# A nanobody against ribosomal protein uL29

The nanobody covers a mostly helical surface of its target, the large ribosomal subunit protein uL29 from Planctomycetota. Leucines and alanines lie there among charged side chains, and the site extends to a helix near the target's N-terminus.

Target sequence: MQIMTSARNLREMSAEQLQFQLDEAQKALFDLRCKAASEKLETPSLVRRARREIARIKTVLRLQELAKV

Starting nanobody (VHH): QVQLVESGGGLVQAGGSLRLSCAASGLDISFYDMAWFRRAPGKEREFVAAITGVRGITYYADSVKGRFTISRDHAKNTVSLQMNSLRPEDTAVYYCAASFLVPRPGIRRPEAYEYWGQGTRVTVSA

Computed backbone of the complex, before any changes:
Amino acid sequence: MQIMTSARNLREMSAEQLQFQLDEAQKALFDLRCKAASEKLETPSLVRRARREIARIKTVLRLQELAKV
Amino acid sequence: QVQLVESGGGLVQAGGSLRLSCAASGLDISFYDMAWFRRAPGKEREFVAAITGVRGITYYADSVKGRFTISRDHAKNTVSLQMNSLRPEDTAVYYCAASFLVPRPGIRRPEAYEYWGQGTRVTVSA
Repeated sequence: MQIMTSARNLREMSAEQLQFQLDEAQKALFDLRCKAASEKLETPSLVRRARREIARIKTVLRLQELAKV
Repeated sequence: QVQLVESGGGLVQAGGSLRLSCAASGLDISFYDMAWFRRAPGKEREFVAAITGVRGITYYADSVKGRFTISRDHAKNTVSLQMNSLRPEDTAVYYCAASFLVPRPGIRRPEAYEYWGQGTRVTVSA
């Protein structure tokens, strides 16, 4: 399942790698929203996927922070 | 409906060059991570190259670094693989693949990609 595979891949990443992936997902969301505004076309499925990915990355980052000794 | 169609394969002498193209429809390559994989006879799929949708960051298998170049043409919505200094071990069926926001560890893994082309055959003769 794509969702399970994505979350598992995220848990294997360092905090630095996760921050990089977060920045990439945020850039993608920004670009998608800019395209929708300028072309008056909606890309709602990709916007939802970007938001979901951002949420997943933030969750893994928080779990890593909570697991520190 | 998403469709990826590879072209540009063929027979070439060792040391020669080929340029593969992947024409995408139903998706905008500007937002998708795009990759090339290959399958040699009797072998499993092998990562060749990838280019991310965001920022266009490129990744290459060690075996092709310095010889292959992945690039995008946003106007034609195509991804290309320029293959120089070809060797007989480059003989394979080459596949174009696409997915959205692939995490970096997955960029080289075929399981991370949701859309696939039918492939184009490349044969490099000694």

All complexes described here are computed models, and every binding outcome is a prediction drawn from them, not a measurement. Residues are numbered sequentially along each chain, without an antibody numbering scheme. Each candidate is made from the best design so far, called the parent sequence, and is compared with it.

## CDR3 positions 100 and 101

The first candidate substitutes F to M at binder position 100, where the phenylalanine rests against target L32, L46, R49 and A50. The predicted effect on affinity is strongly detrimental, and the parent sequence stays. The model finds no reliable placement for this binder, so there are no new contacts to read. Methionine is hydrophobic, but its flexible chain probably cannot stand in for a broad, rigid ring.

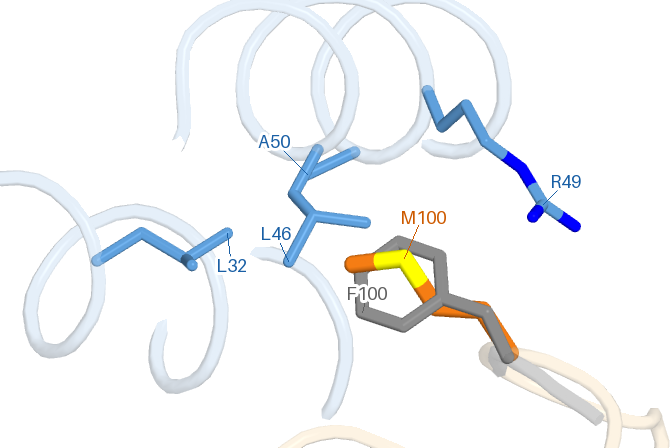
F to M at position 100, with the old side chain in gray, the new one in orange, and target L32, L46, R49 and A50 in blue. Each close-up shows one of several predicted models, with close polar atoms joined by dashes; the discussion ignores those that don't recur across predictions.

F to L at position 100 replaces the same ring, among the same target residues, with a branched aliphatic group. In a word, the prediction is worse, and by a wide margin. The binding mode is uncertain, which suggests that hydrophobicity alone is not enough here and that the ring's reach and flat shape matter.

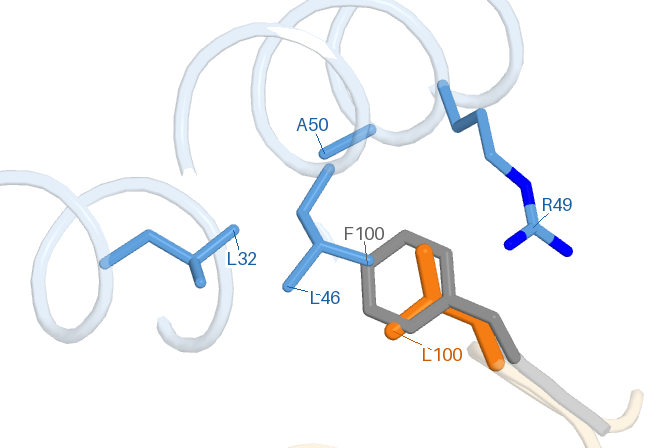
F to L at position 100, shown with target L32, L46, R49 and A50.

Next door, L to N at position 101 changes a leucine that nestles against target A25, A50 and E53. Computed scoring places this candidate far below the parent sequence, and no trustworthy complex emerges. Asparagine is close to leucine in size, so the likely problem is polarity: its amide would give up water to face alanine side chains that cannot hydrogen bond.

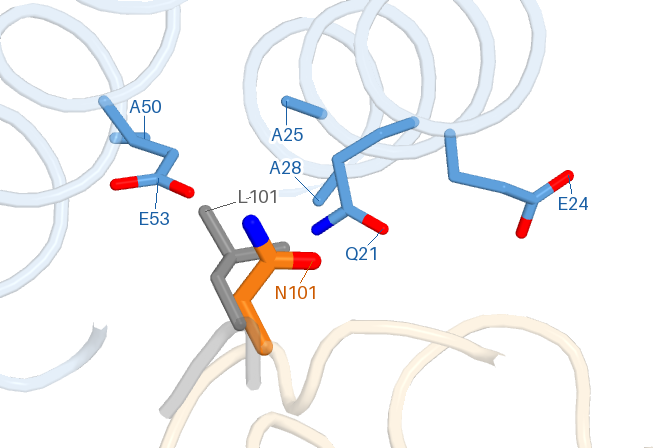
L to N at position 101, shown with target Q21, E24, A25, A28, A50 and E53.

## CDR3 positions 112 and 104

A to V at position 112 enlarges a binder residue that only grazes target Q2. In terms of binding, the candidate is expected to be on par with the parent sequence, and it is not carried forward. The valine meets target T5. Elsewhere, binder R109 gains a salt bridge to target E12, while binder I57 loses its packing against target F20. These changes may offset one another, or each may be worth little.

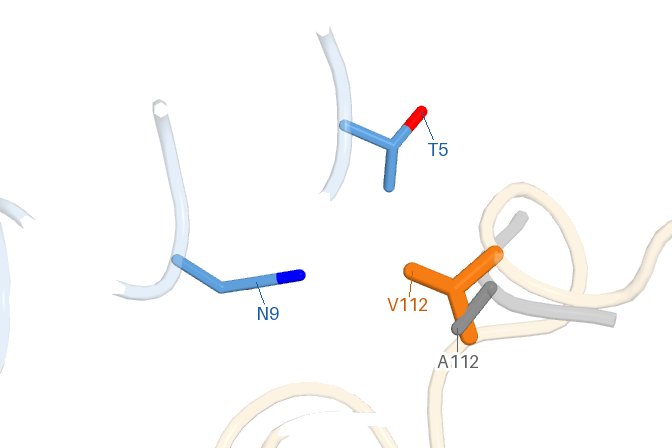
A to V at position 112, shown with target T5 and N9.

R to D at position 104 reverses the charge of a residue that makes a backbone hydrogen bond to target Q21. The modelled effect on affinity is detrimental, so arginine stays. The aspartate only brushes Q21, and the hydrogen bond is gone. A backbone bond needs no particular side chain in principle, so the substitution probably acts by shifting how the loop lies.

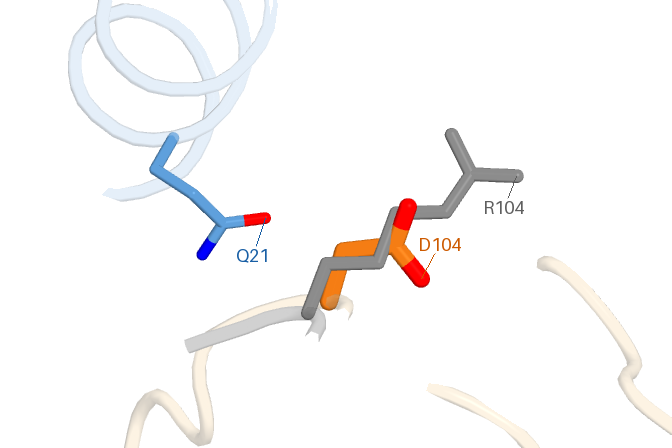
R to D at position 104, shown with target Q21.

## CDR1 and CDR2

One candidate combines Y to F at position 32 in CDR1 with R to G at position 55 in CDR2. The tyrosine leans on target L46, while the arginine lies along target E24 and K27 and forms a salt bridge with E24. The forecast is best summed up as neutral, and neither substitution is kept. Binder F32 still meets L46, G55 has no lasting contact, and binder R109 gains a salt bridge to target E12. The hydroxyl and the arginine both look dispensable, although compensation within this candidate cannot be excluded.

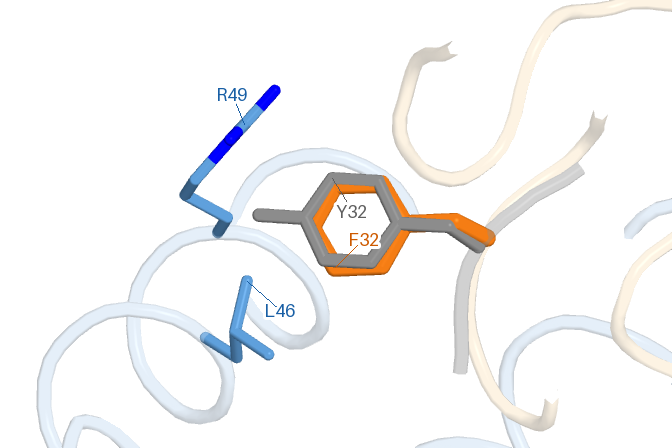
Y to F at position 32, shown with target L46 and R49.

F to T at binder position 31 removes a CDR1 ring that lies against target D31, L32 and K35. Scoring of the model puts it level with the parent sequence, which is retained. The threonine hydrogen bonds to K35, and binder F100 picks up target A28. Meanwhile binder R55 stops packing against target E24, as does binder I57 against target F20. A polar contact with the lysine seems able to make up for the lost ring.

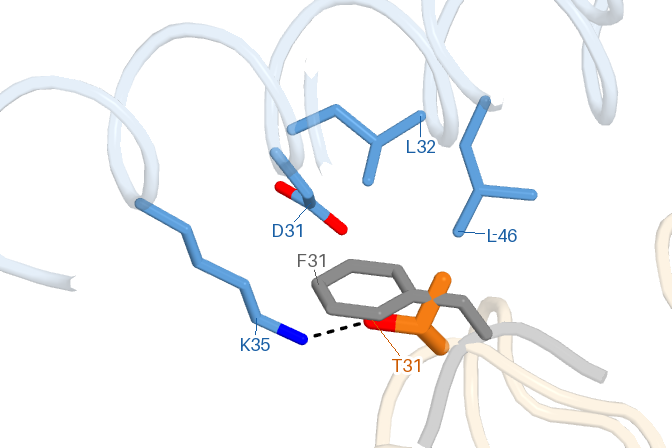
F to T at binder position 31, shown with target D31, L32, K35 and L46.

## CDR3 positions 101, 111 and 106

L to H at position 101 puts an imidazole where leucine meets target A25, A50 and E53. As a binder, this candidate is predicted to be far inferior to the parent sequence. It cannot be placed on the target with any certainty. Histidine is more polar than leucine and differently shaped, and either property could suit the alanine surface poorly.

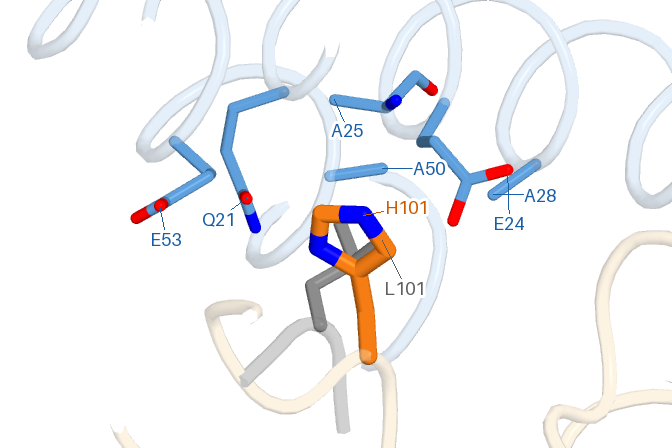
L to H at position 101, shown with target Q21, E24, A25, A28, A50 and E53.

L to T at position 101 comes together with E to D at position 111. The leucine sits against target A25, A50 and E53, whereas the glutamate hardly reaches target Q2. The expected effect on affinity is severely detrimental, and both are dropped. No dependable pose is available to separate their effects. The short, polar threonine is the likelier cause, given the other results at position 101, but a contribution from position 111 remains possible.

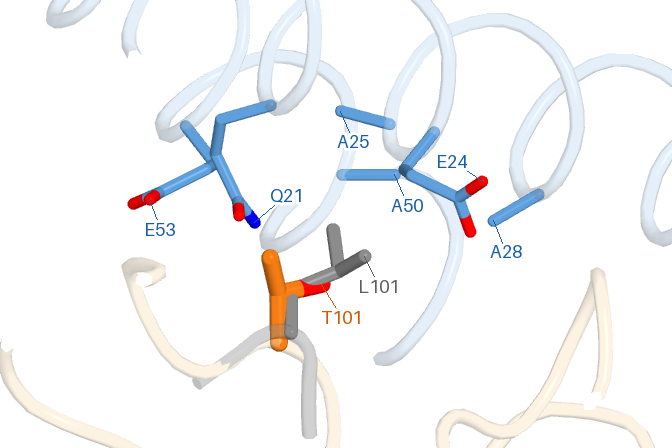
L to T at position 101, shown with target Q21, E24, A25, A28, A50 and E53.

G to I at position 106 adds a side chain where glycine makes only glancing contact with target N9. In a word, the prediction is better, and this candidate becomes the parent sequence. The isoleucine packs against N9, although binder R55 and I57 lose their packing with target E24 and F20, respectively. The gain plausibly comes from covering more of the N-terminal helix, and a branched residue may also make the loop less floppy.

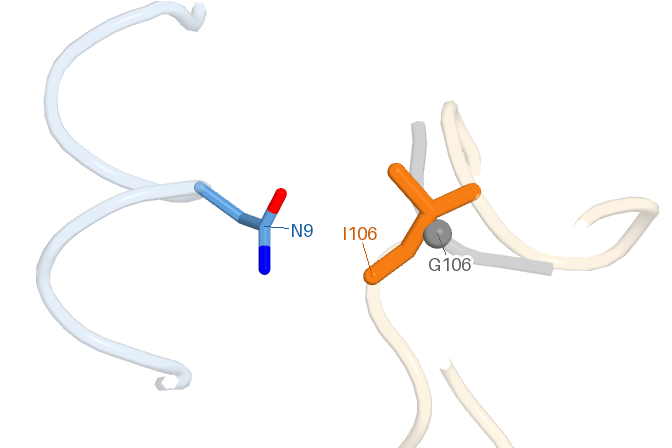
G to I at position 106, shown with target N9.

## CDR2 and the flanks of CDR3

V to I at position 54 is paired with F to D at position 100. The CDR2 valine contacts target E24, K27 and A28, and the phenylalanine contacts target L32, L46, R49 and A50. The computed ranking puts the pair far below the parent sequence, with no credible binding mode. Burying a carboxylate among leucines is probably costly, even with R49 nearby. That fits the earlier losses of this ring, though the effect of isoleucine at position 54 alone is unknown.

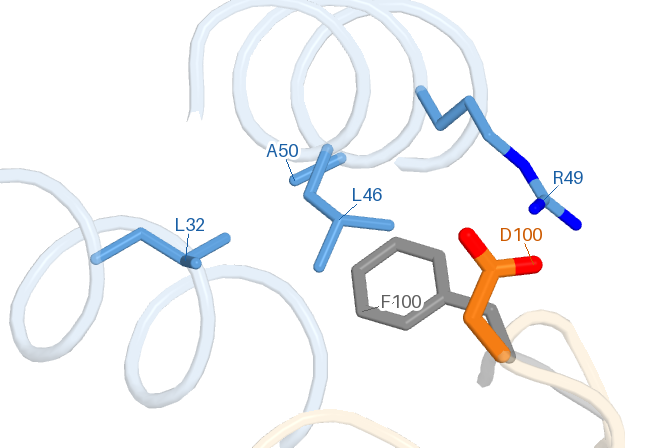
F to D at position 100, laid onto the parent's pose, with target L32, L46, R49 and A50.

Another candidate carries I to H at binder position 57 and L to Y at position 101. In the parent sequence this isoleucine just skims target E24, and the leucine rests on target A25, A50 and E53. For binding, the candidate is expected to be much inferior, and it is set aside. The model does not settle on a reliable complex. Tyrosine may be too bulky for the space that leucine fills, but the histidine's share cannot be separated out.

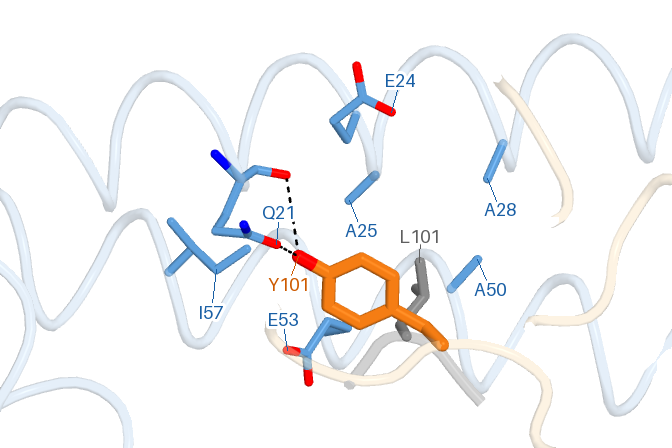
L to Y at position 101, shown with target Q21, E24, A25, A28, A50, E53 and the target's own I57.

F to Q at position 100 offers an uncharged amide to target L32, L46, R49 and A50 in place of the ring. The predicted effect on affinity is heavily detrimental, and the pose is again unresolved. Since hydrophobic and polar replacements both fare badly, the patch appears to favor the size and shape of phenylalanine as well as its nonpolar character.

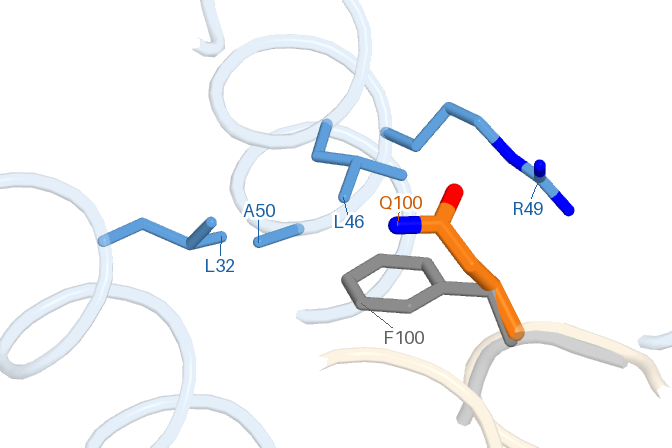
F to Q at position 100, laid onto the parent's pose, with target L32, L46, R49 and A50.

Y to F at position 113 removes a hydroxyl from a CDR3 residue that has no persistent contact with the target. The one-word summary of the prediction is neutral, and tyrosine stays. The phenylalanine is likewise uninvolved, which probably explains the result. A backbone hydrogen bond appears between binder V102 and target Q21 without any evident benefit.

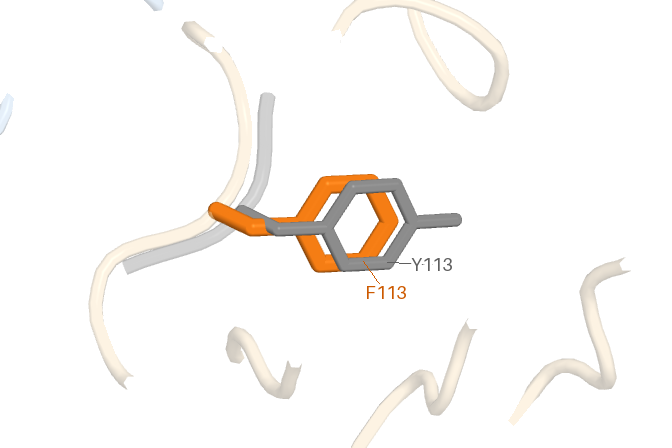
Y to F at position 113, with no target residue close enough to be drawn.

## Positions facing target K35, E24 and the N-terminal helix

F to D at binder position 31 is combined with I to R at position 57. The old ring lies against target D31, L32 and K35, and the isoleucine scarcely meets target E24. Computed scoring places the candidate above the parent sequence, and both substitutions are carried forward.

The binder's new aspartate forms a salt bridge with target K35 and contacts L32 and L46, though it also comes close to the like charge of target E42. The arginine lies against target F20 and forms a salt bridge with E24. Elsewhere, binder L101 gains target A28 and binder I106 gains target M4. Charge pairing is a plausible source of the improvement, but this candidate alone cannot show which substitution supplies it.

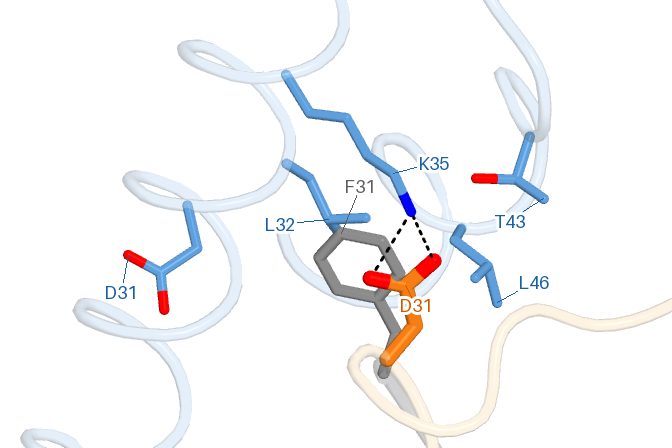
F to D at binder position 31, shown with target D31, L32, K35, T43 and L46.

P to N at position 103 changes a CDR3 proline that contacts target N9 and L10 in the starting design, but only brushes S6, M13 and Q21 in the current parent. In terms of binding, the candidate is predicted to be superior, and it becomes the parent sequence. The asparagine hydrogen bonds to the backbone of target S6 and to the side chains of S6 and N9, and it rests against M13. Its amide can both donate and accept hydrogen bonds, which probably suits this polar stretch of helix better than proline's ring does.

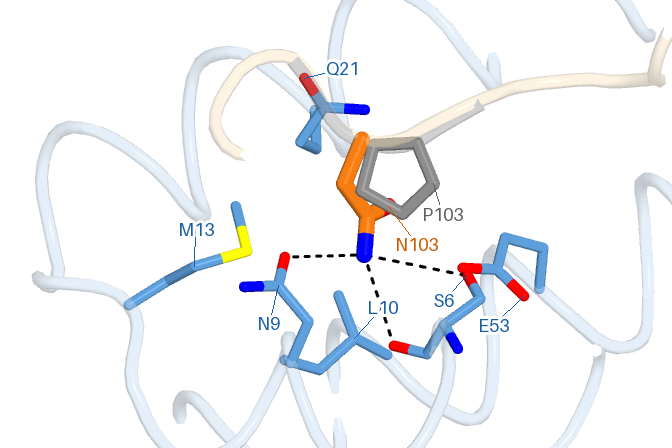
P to N at position 103, shown with target S6, N9, L10, M13, Q21 and E53.

R to I at binder position 57 restores the original residue, removing the arginine that contacts target F20 and pairs with E24. No appreciable effect on affinity is expected, and the parent sequence keeps its arginine. The isoleucine only grazes E24, and binder N103 loses its hydrogen bond to the side chain of target S6. Because the arginine can go at so little cost, the earlier joint gain probably owes more to the aspartate at position 31, although this comparison is made with N103 already present.

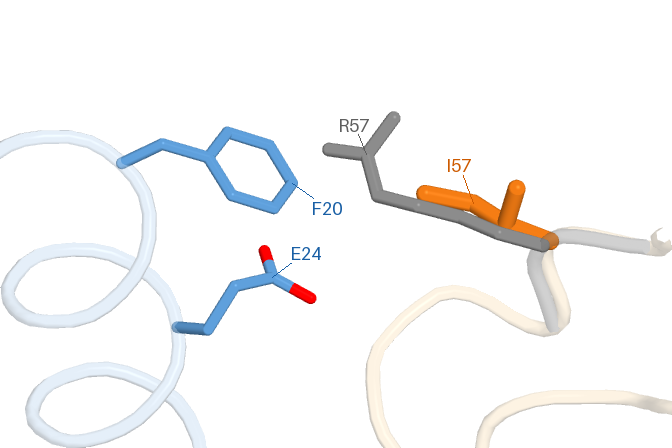
R to I at binder position 57, shown with target F20 and E24.

## The whole interface

The best design overall carries F to D at position 31, I to R at position 57, P to N at position 103 and G to I at position 106. It is predicted to bind far better than the starting nanobody, and its interface is modelled with confidence.

Final sequence: QVQLVESGGGLVQAGGSLRLSCAASGLDISDYDMAWFRRAPGKEREFVAAITGVRGRTYYADSVKGRFTISRDHAKNTVSLQMNSLRPEDTAVYYCAASFLVNRPIIRRPEAYEYWGQGTRVTVSA

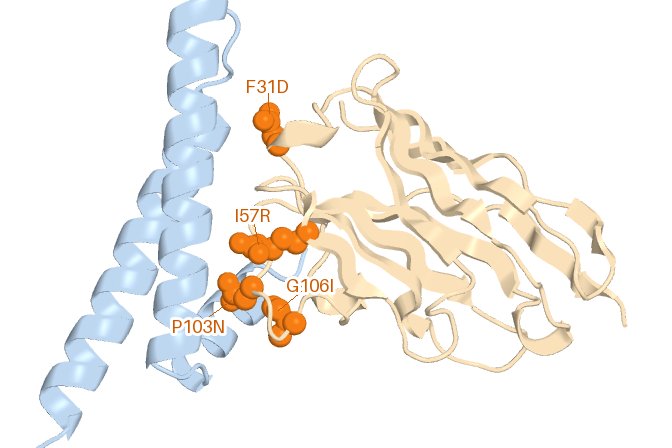
The whole final complex, with the target in pale blue, the binder in pale orange, and the side chains that differ from the start as orange spheres.

The predictions favor a binder anchored by a hydrophobic pair in CDR3: phenylalanine at position 100 against target L32, L46, R49 and A50, and leucine at position 101 against target A25, A28, A50 and E53. Toward the N-terminal helix, they favor a hydrogen-bonding amide at binder position 103 for target S6 and N9, and a side chain such as isoleucine at position 106 to cover N9. Arginine is preferred to aspartate at position 104, where the backbone bonds to target Q21.

At binder position 31, a ring appears unnecessary, and an acidic residue that pairs with target K35 is probably the best of the options tried. The salt bridges from binder positions 55 and 57 to target E24 seem optional, and conservative substitutions at positions 32, 112 and 113 make little predicted difference. The predictions argue against an aspartate at position 104 and, above all, against disturbing positions 100 and 101. Every candidate that alters either is computed to be far worse, even when the replacement for the phenylalanine is itself hydrophobic.